# Shaping a minibinder for a Chryseobacterium SH3 domain-containing protein

The target, an SH3 domain-containing protein from Chryseobacterium (possibly one domain of it): MKLETGSYWSMINDYLQVTSSLFLPASSLFTIFAQNKHSLKTKKIFLLTACLSIQLSFAQFAKVIDKDGYVNIRENADANSKIIGKINSDEIVYIFEADNKNWANVSNGYIHNSRLKYIQTYQAVPPTVRDANKAIFKSGNIKVNIVSGKFNFKENEKDFTSTLNGDYYKEQQVWGIDRTIPKTHYISITAQIGDKTIQIPEKEIENLFEVNNKSTTCYYDRINDILYISMLNSDGAGTYAALFTIEKGEYKGRTLEIPF

The starting design, an 85-residue helical minibinder: MKEEAIERVVAFVMNGEGSEEVFKEFELEELLEVLFELLIEFGLEKEIDGYKKRLRRLRKEGKSENQVKRVVIRIMRRILQKALR

This is the structural model for those sequences.
Amino acid sequence: MKLETGSYWSMINDYLQVTSSLFLPASSLFTIFAQNKHSLKTKKIFLLTACLSIQLSFAQFAKVIDKDGYVNIRENADANSKIIGKINSDEIVYIFEADNKNWANVSNGYIHNSRLKYIQTYQAVPPTVRDANKAIFKSGNIKVNIVSGKFNFKENEKDFTSTLNGDYYKEQQVWGIDRTIPKTHYISITAQIGDKTIQIPEKEIENLFEVNNKSTTCYYDRINDILYISMLNSDGAGTYAALFTIEKGEYKGRTLEIPF
Amino acid sequence: MKEEAIERVVAFVMNGEGSEEVFKEFELEELLEVLFELLIEFGLEKEIDGYKKRLRRLRKEGKSENQVKRVVIRIMRRILQKALR
């Protein structure tokens, strides 16, 4: 060990960056560990193999689908476990973990994967521009134009209220800031679908701070004519995921989630 | 001593299990210690106070200890997954 306090985590970080494309079978992992090499090389190989055995699931939005009009939320990833809630069909949920191919983890429980349609499995509307202040997505007769920019906190400071229940901007919960002054915000989000132009209402974007256009994606359900615009904004404890839904040329709403 | 506890927690977090029985294996304080050390190691120590505020708010909202543990585990998983990039 070359360093005292931070060497373990420095070693993990280095190996994660170097070997992220490599995989080892689980049986090989147990063989290496069971040999108990004691050497620093053996511990590094074990840590790399443990990291590589991680089933990388990206938290994402999904739509509930069920012919009976709703699905149950279970307490555990088990059909025999207690039902603790329900979600109606066509509602959007956020999936935190999808490493169990039968069960998906939602905020307070589990939904069977057969009842979910993951938004990213729809047809992508690819970006043509993604920079700090602008994102444009285009495919066929669909165009999405996102404009963002610097937020003037001093001019808007009077519209912020700090309460015991959290921070508010114009009477809406603030998203994206965490003990910091807001730096960026949305100016507009506009979609064109054929001849229709849809602007997401100002009230639906004005409380969303720390815009990350690099993370923004768009998907289109051609069968039902539904456009989805999704993003993962801010960082650290302020991180939030958002999904905007435009159905049949009309803005339907948004879903916001803390992705942890 | 402390490195072994971190290794155990990291291995658990990266296996992605959501079983309620595994929440009994670790005390919340132990998970928090590992979270904060991960944040320091990856140069994210400025985020510690924000996570503390968020976790305190969960307790004020009546979340159970196991619900708070789940949030801590999710935060650690996100940090480790980001490190794979």
């Amino acid at each position: 060990m070359k360093l005292e306090t931070g060497s373990y985590w420095s070693m993990i970080n280095d190996y994660l960056q170097v070997t992220s494309s490599l995989f080892l079978p689980a049986s090989s992992l147990f063989t290496i560990f069971a040999q108990n090499k004691h050497s620093l090389k053996t511990k590094k190989i074990f840590l790399l193999t443990a990291c590589l055995s991680i089933q990388l699931s990206f938290a994402q939005f999904a739509k509930v689908i069920d012919k009976d009009g709703y699905v149950n939320i279970r307490e555990n990833a088990d059909a025999n476990s207690k039902i603790i809630g329900k979600i109606n069909s066509d509602e959007i949920v956020y999936i935190f973990e999808a490493d169990n191919k039968n069960w998906a983890n939602v905020s307070n429980g589990y939904i069977h994967n057969s009842r979910l349609k993951y938004i990213q499995t729809y047809q992508a509307v690819p970006p043509t521009v993604r920079d700090a202040n602008k994102a444009i997505f285009k495919s066929g007769n669909i165009k999405v134009n996102i404009v963002s920019g610097k937020f003037n906190f001093k001019e808007n400071e009077k519209d912020f209220t700090s309460t015991l229940n959290g921070d508010y901007y114009k009477e809406q919960q603030v998203w994206g800031i965490d003990r910091t002054i807001p730096k960026t915000h949305y100016i507009s989000i506009t979609a064109q679908i054929g001849d229709k132009t849809i602007q997401i209402p100002e009230k639906e974007i004005e409380n969303l701070f720390e815009v990350n256009n690099k993370s923004t994606t768009c998907y289109y359900d051609r069968i039902n004519d539904i456009l989805y615009i999704s993003m993962l904004n801010s960082d650290g404890a302020g991180t939030y995921a958002a999904l905007f839904t435009i159905e049949k040329g009309e803005y339907k709403g948004r879903t916001l989630e803390i992705p942890f | 001593m402390k490195e072994e506890a971190i290794e155990r927690v990291v291995a658990f977090v990266m296996n992605g299990e959501g079983s309620e029985e595994v929440f009994k294996e670790f005390e919340l304080e132990e998970l928090l210690e590992v979270l904060f050390e991960l944040l320091i190691e990856f140069g994210l120590e400025k985020e510690i106070d924000g996570y503390k505020k968020r976790l305190r708010r969960l307790r004020k909202e009546g979340k159970s200890e196991n619900q708070v543990k789940r949030v801590v585990i999710r935060i650690m998983r996100r940090i480790l997954q980001k490190a794979l990039r």

The site combined a helical patch of the target (Y8, W9, N13, L16) with strand residues F96, E97 and N105, a loop around G236 and the chain end at F260. The structures and binding effects described here, however plausible, were computed and not measured. Each candidate carried mutations in the binder and was compared with the baseline, the best design up to that point.

## The target's strands and chain end

The first candidate had R to E at position 74 and R to K at position 85. Versus the baseline, it was probably a far weaker binder. Binder R74, on helix 5, had lain against target F96 and F260 and hydrogen-bonded to N105 and the V106 backbone, while R85 had no stable contact. The variant could not be placed reliably. An acid near target E97 seemed the likelier culprit, though neither mutation was tested alone.

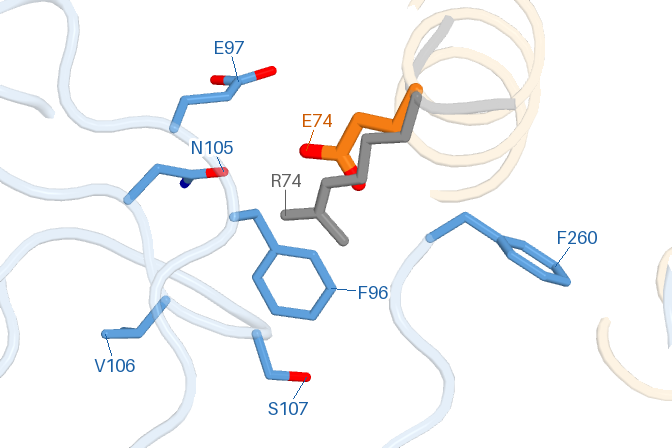
R to E at position 74, overlaid on the baseline pose near target F96, E97, N105 and F260, with the old side chain gray, the new one orange and target residues blue. Throughout, dashed lines are the polar contacts of just the one model drawn; the text goes by what most predictions agree on, which may be fewer bonds.

With F to I at position 42 and R to M at position 54, the binder was predicted to bind much less readily. Binder F42, on helix 3, had rested on target N13, a contact the smaller isoleucine did not keep. On helix 4, M54 retained the arginine's contact with target I258 and added F260. The binder also sat in a different pose, which made blame hard to assign.

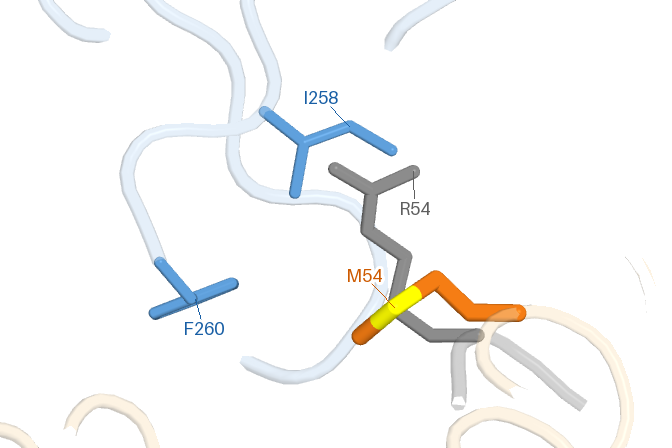
R to M at position 54 beside target I258 and F260, with the old binder overlaid on the new pose.

For Y to H at position 51 and R to Y at position 74, the predicted bottom line was far poorer binding. Binder Y51, on helix 4, had covered target G236, A237 and F260. Histidine offers a smaller ring there, and tyrosine at 74 lacks arginine's charge and multiple hydrogen-bond donors. No dependable pose emerged, so either loss could have mattered.

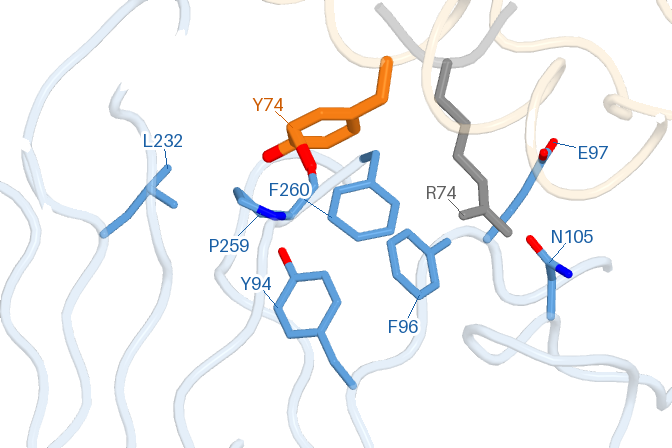
R to Y at position 74, with target F96, E97, N105 and F260.

Next came G to H at position 50 and R to E at position 77, probably a much weaker binder than the baseline. Binder G50 had grazed target D178, R179 and A237, and R77 had formed a salt bridge with target E97. Added bulk at 50 or charge repulsion at 77 could explain the result, but the modelled pose was too uncertain to tell.

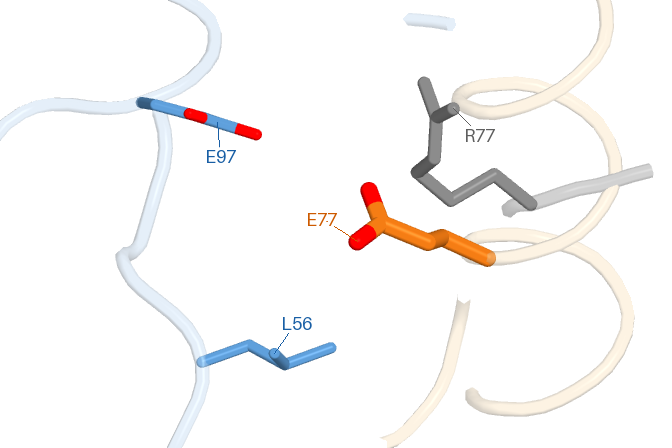
R to E at position 77, near target L56 and E97.

Given E to D at position 3 and E to L at position 47, the binder was expected to engage the target far less readily. Binder E3, on helix 1, had leaned on target Y8, and E47, on helix 4, on G236. One mutation shortened a side chain and the other removed a charge. The variant had no trustworthy placement, and those modest contacts did not explain so large a drop.

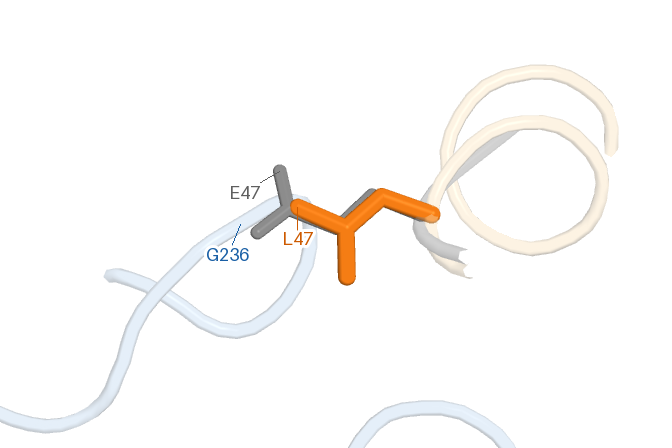
E to L at position 47, overlaid on the baseline pose beside target G236.

The computed verdict on E to S at position 17 and R to Q at position 78 was essentially unchanged binding. The binder's loop residue 17 gave up a glancing contact with target D99. On helix 5, R78 had pressed against target P259 and F260, which glutamine only brushed. As the pose shifted, binder E7 left target Y8 for a salt bridge with K44, and V10 and M14 found new contacts, perhaps compensating. The starting design remained the baseline.

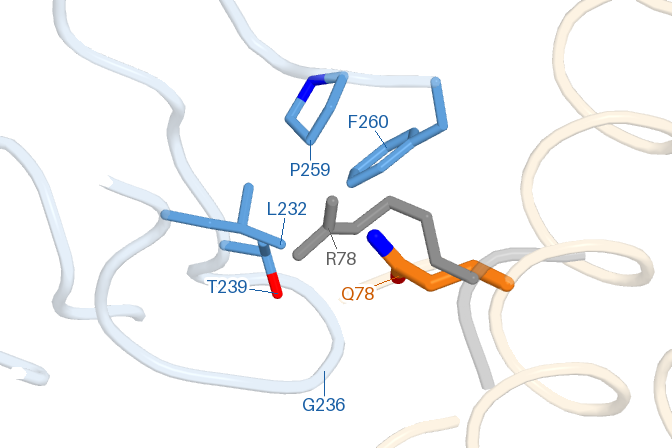
R to Q at position 78, near target G236, T239, P259 and F260.

## The target's loops

The candidate with F to V at position 23 and K to R at position 53 was probably a stronger binder than the baseline. Binder position 23, on helix 2, had no lasting target contact either way. On helix 4, K53 had only skimmed target R179, whereas arginine formed a salt bridge with D178 and lay against R179. Arginines can stack despite their like charges, especially beside an acid.

The pose also shifted: binder F12 and S19 reached target E97 and E41 met S10, while R77 lost its salt bridge and R74 its bond to the V106 backbone. The new salt bridge was an attractive explanation, but V23 might have helped reposition the binder. Both mutations entered the baseline.

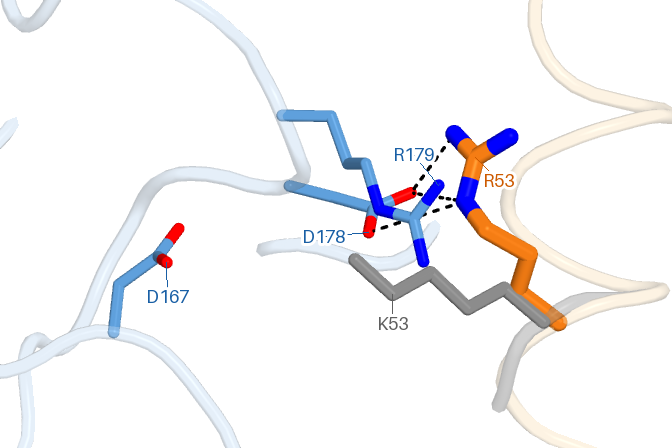
K to R at position 53, with target D167, D178 and R179.

With R to Y at position 54 and L to Q at position 84, the binder was predicted to bind about as before. Binder Y54 kept target I258 and added F260. Near the end of helix 5, Q84 traded leucine's contact with target L16 for a hydrogen bond to the C51 backbone. Binder E3, F12 and E41 lost interactions as the pose moved, so gains and losses may have cancelled. Neither mutation was kept.

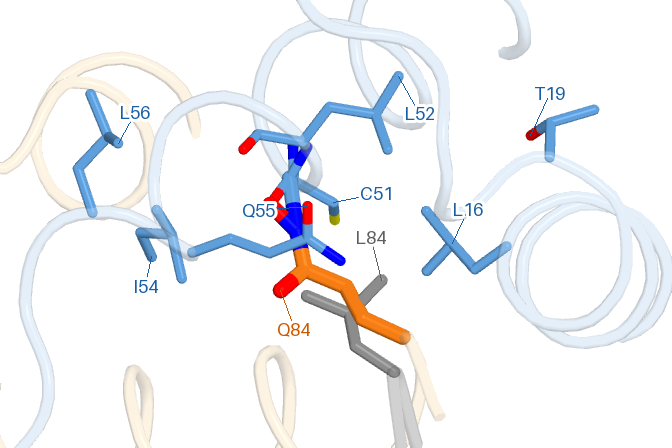
L to Q at position 84, near target L16, C51 and L52.

For R to K at position 57 and Q to R at position 81, the predicted result was little change in binding. Binder K57 hydrogen-bonded to the backbone of target N165, which the baseline's arginine had scarcely reached. Binder Q81 had bonded to the target's S57 backbone and rested on F58, while R81 lay on L56 instead. Helix 1 lost contacts with target Y8 and W9. The exchange looked roughly even, and the baseline stayed.

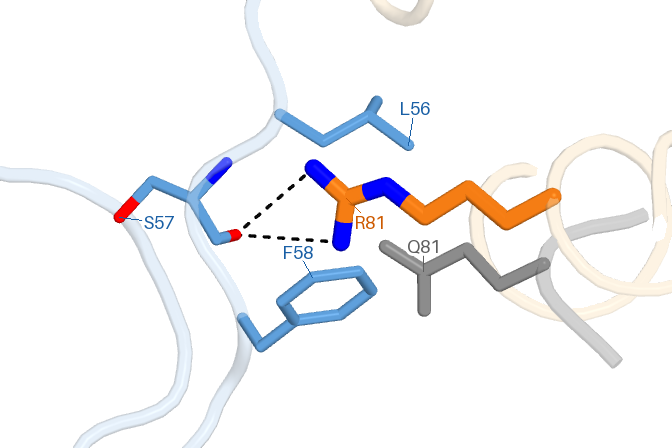
Q to R at position 81, beside target L56, S57 and F58.

Versus the baseline, the variant with L to F at position 38 and E to M at position 47 was probably the weaker binder. Binder F38, on helix 3, met target W9 just as leucine had. M47 lay against target D235 and G236 and removed the like-charge pairing of E47 with D235. That looked helpful locally, but binder S19, E41 and R77 all lost hydrogen bonds, possibly because the bulkier ring or the methionine disturbed the fit.

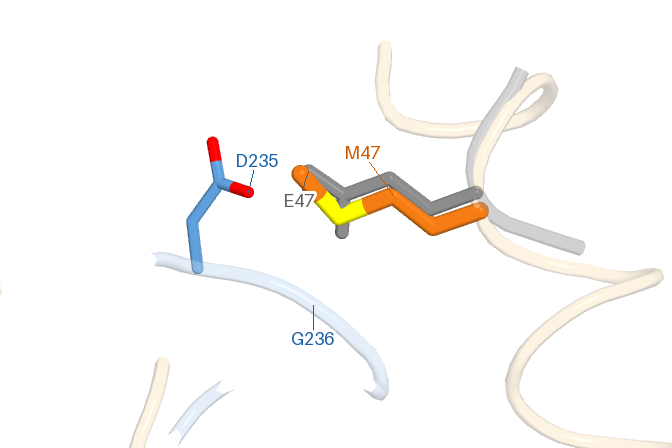
E to M at position 47, beside target D235 and G236.

## The target's helical patch and the binder's outer helices

Carrying E to Q at position 7 and R to H at position 78, the binder was expected to bind more readily. Binder Q7 rested against target Y8, to which glutamate had hydrogen-bonded. H78 kept the contact with target F260, a plausible partner for its ring, but let go of P259. In the shifted pose, binder R70 gained a salt bridge with target E97 and R85 left F58. The benefit may therefore have been indirect, and it could not be assigned to one mutation. Both joined the baseline.

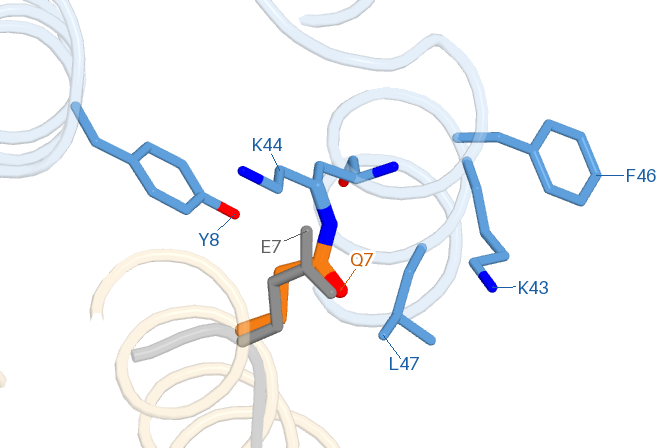
E to Q at position 7, with target Y8, K43 and K44.

The computed bottom line on A to F at position 11 and L to A at position 84 was poorer binding. Binder F11, on helix 1, reached target F30, where alanine had made no steady contact, but A84 lost leucine's hold on target L16. The pose moved, and binder R77 regained its salt bridge with target E97, while F12 lost E97 and R70 lost both E97 and Y110.

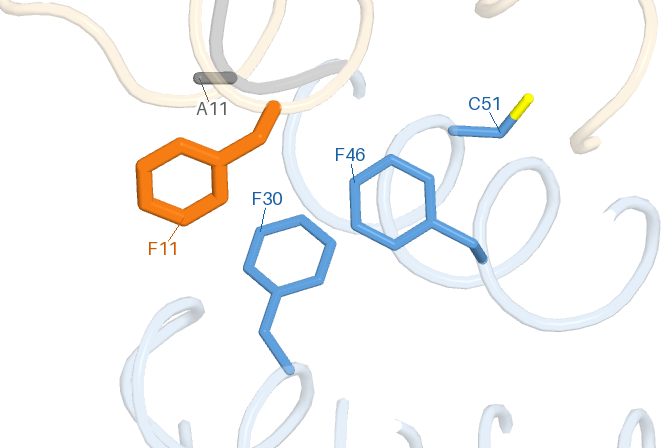
A to F at position 11, near target F30, F46 and C51.

The candidate with N to M at position 15 and L to A at position 84 was probably weaker than the baseline. Binder M15 only grazed target I54 and Q55, little more than asparagine had managed at Q55. A84 left target L16 and merely brushed W9 and L52. The same rearrangement around target E97 followed.

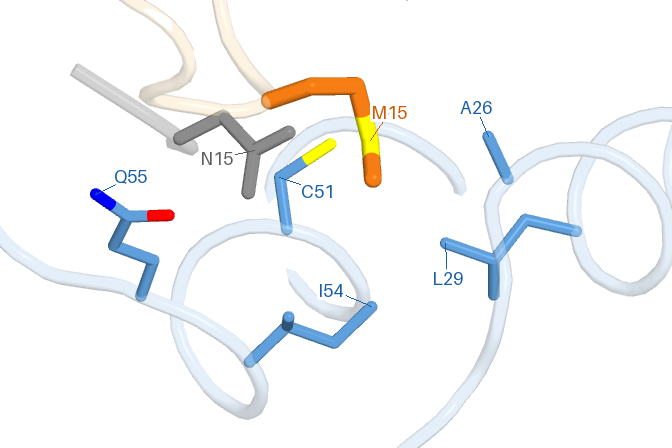
N to M at position 15, near target C51, I54 and Q55.

With R to M at position 8 and L to A at position 84, the binder was again predicted to bind less readily. Binder position 8 went from no stable contact to a faint one with target F33, and A84 hardly reached L16. F12 and R70 lost the same partners once more. Similar outcomes with three different companion mutations implicated A84, though it was never tested alone. Since glutamine had been tolerated, alanine was plausibly just too short.

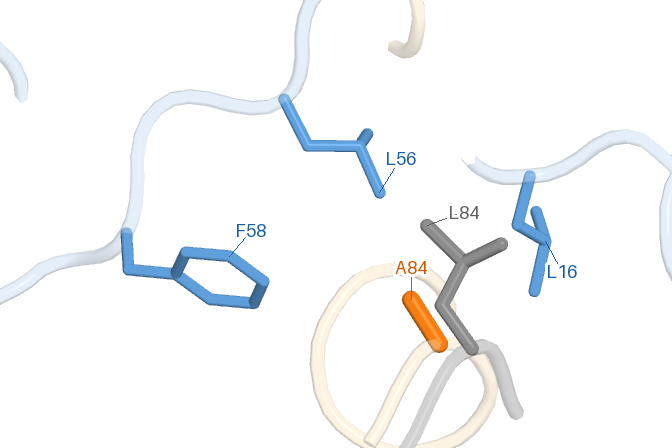
L to A at position 84, with target L16, L56 and F58.

For E to A at position 37 and R to Q at position 85, the prediction was poorer binding. Binder E37, on helix 3, had rested on target T5, and the terminal R85 had brushed L232. Neither replacement held a contact, and the binder adopted a different pose. These peripheral residues may have helped orient it, though their small contacts explained little.

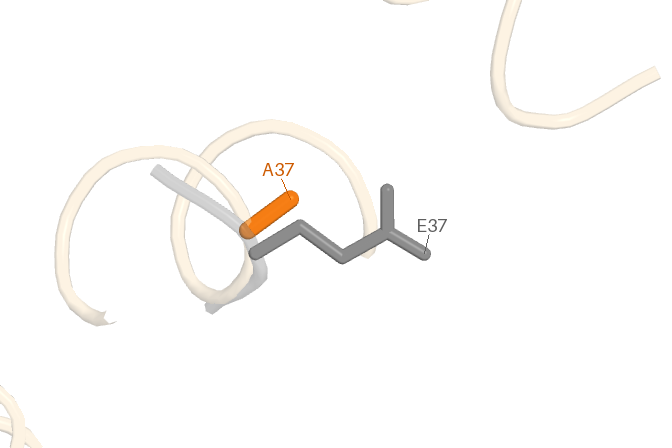
E to A at position 37, with the old binder overlaid on the new pose and no target residue near enough to draw.

## The interface as a whole

The best design carried E to Q at position 7, F to V at position 23, K to R at position 53 and R to H at position 78. It was predicted to bind far better than the start, with a confidently modelled interface.

Its sequence: MKEEAIQRVVAFVMNGEGSEEVVKEFELEELLEVLFELLIEFGLEKEIDGYKRRLRRLRKEGKSENQVKRVVIRIMRHILQKALR

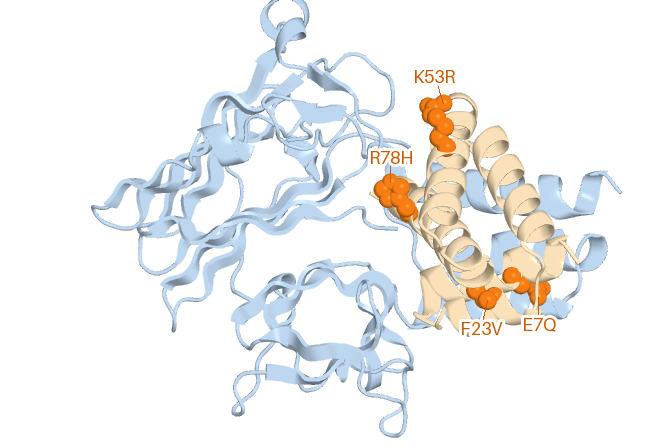
The whole final complex, with the target pale blue, the binder pale orange and the side chains that differ from the start as orange spheres.

The predictions favored a binder that surrounded target F260 with rings and aliphatic chains, supplied by Y51, R54, V71, R74, I75 and H78. They favored arginines at binder positions 70 and 74 facing target E97, and at 53 facing D178. On the helical patch, they favored nonpolar side chains such as I6, V34, L38 and L80 around target W9, a neutral Q7 on Y8, F42 on N13 and L16, and a side chain at 84 long enough to reach the target. Positions 54, 57, 78 and 81 accepted alternatives.

The changes to avoid, each inferred from paired mutations, were replacing R74, putting an acid at 77, shrinking 42, 51 or 84, and making 47 hydrophobic. A new local contact often came with losses elsewhere, so the predictions favored mutations that also preserved the surrounding interface.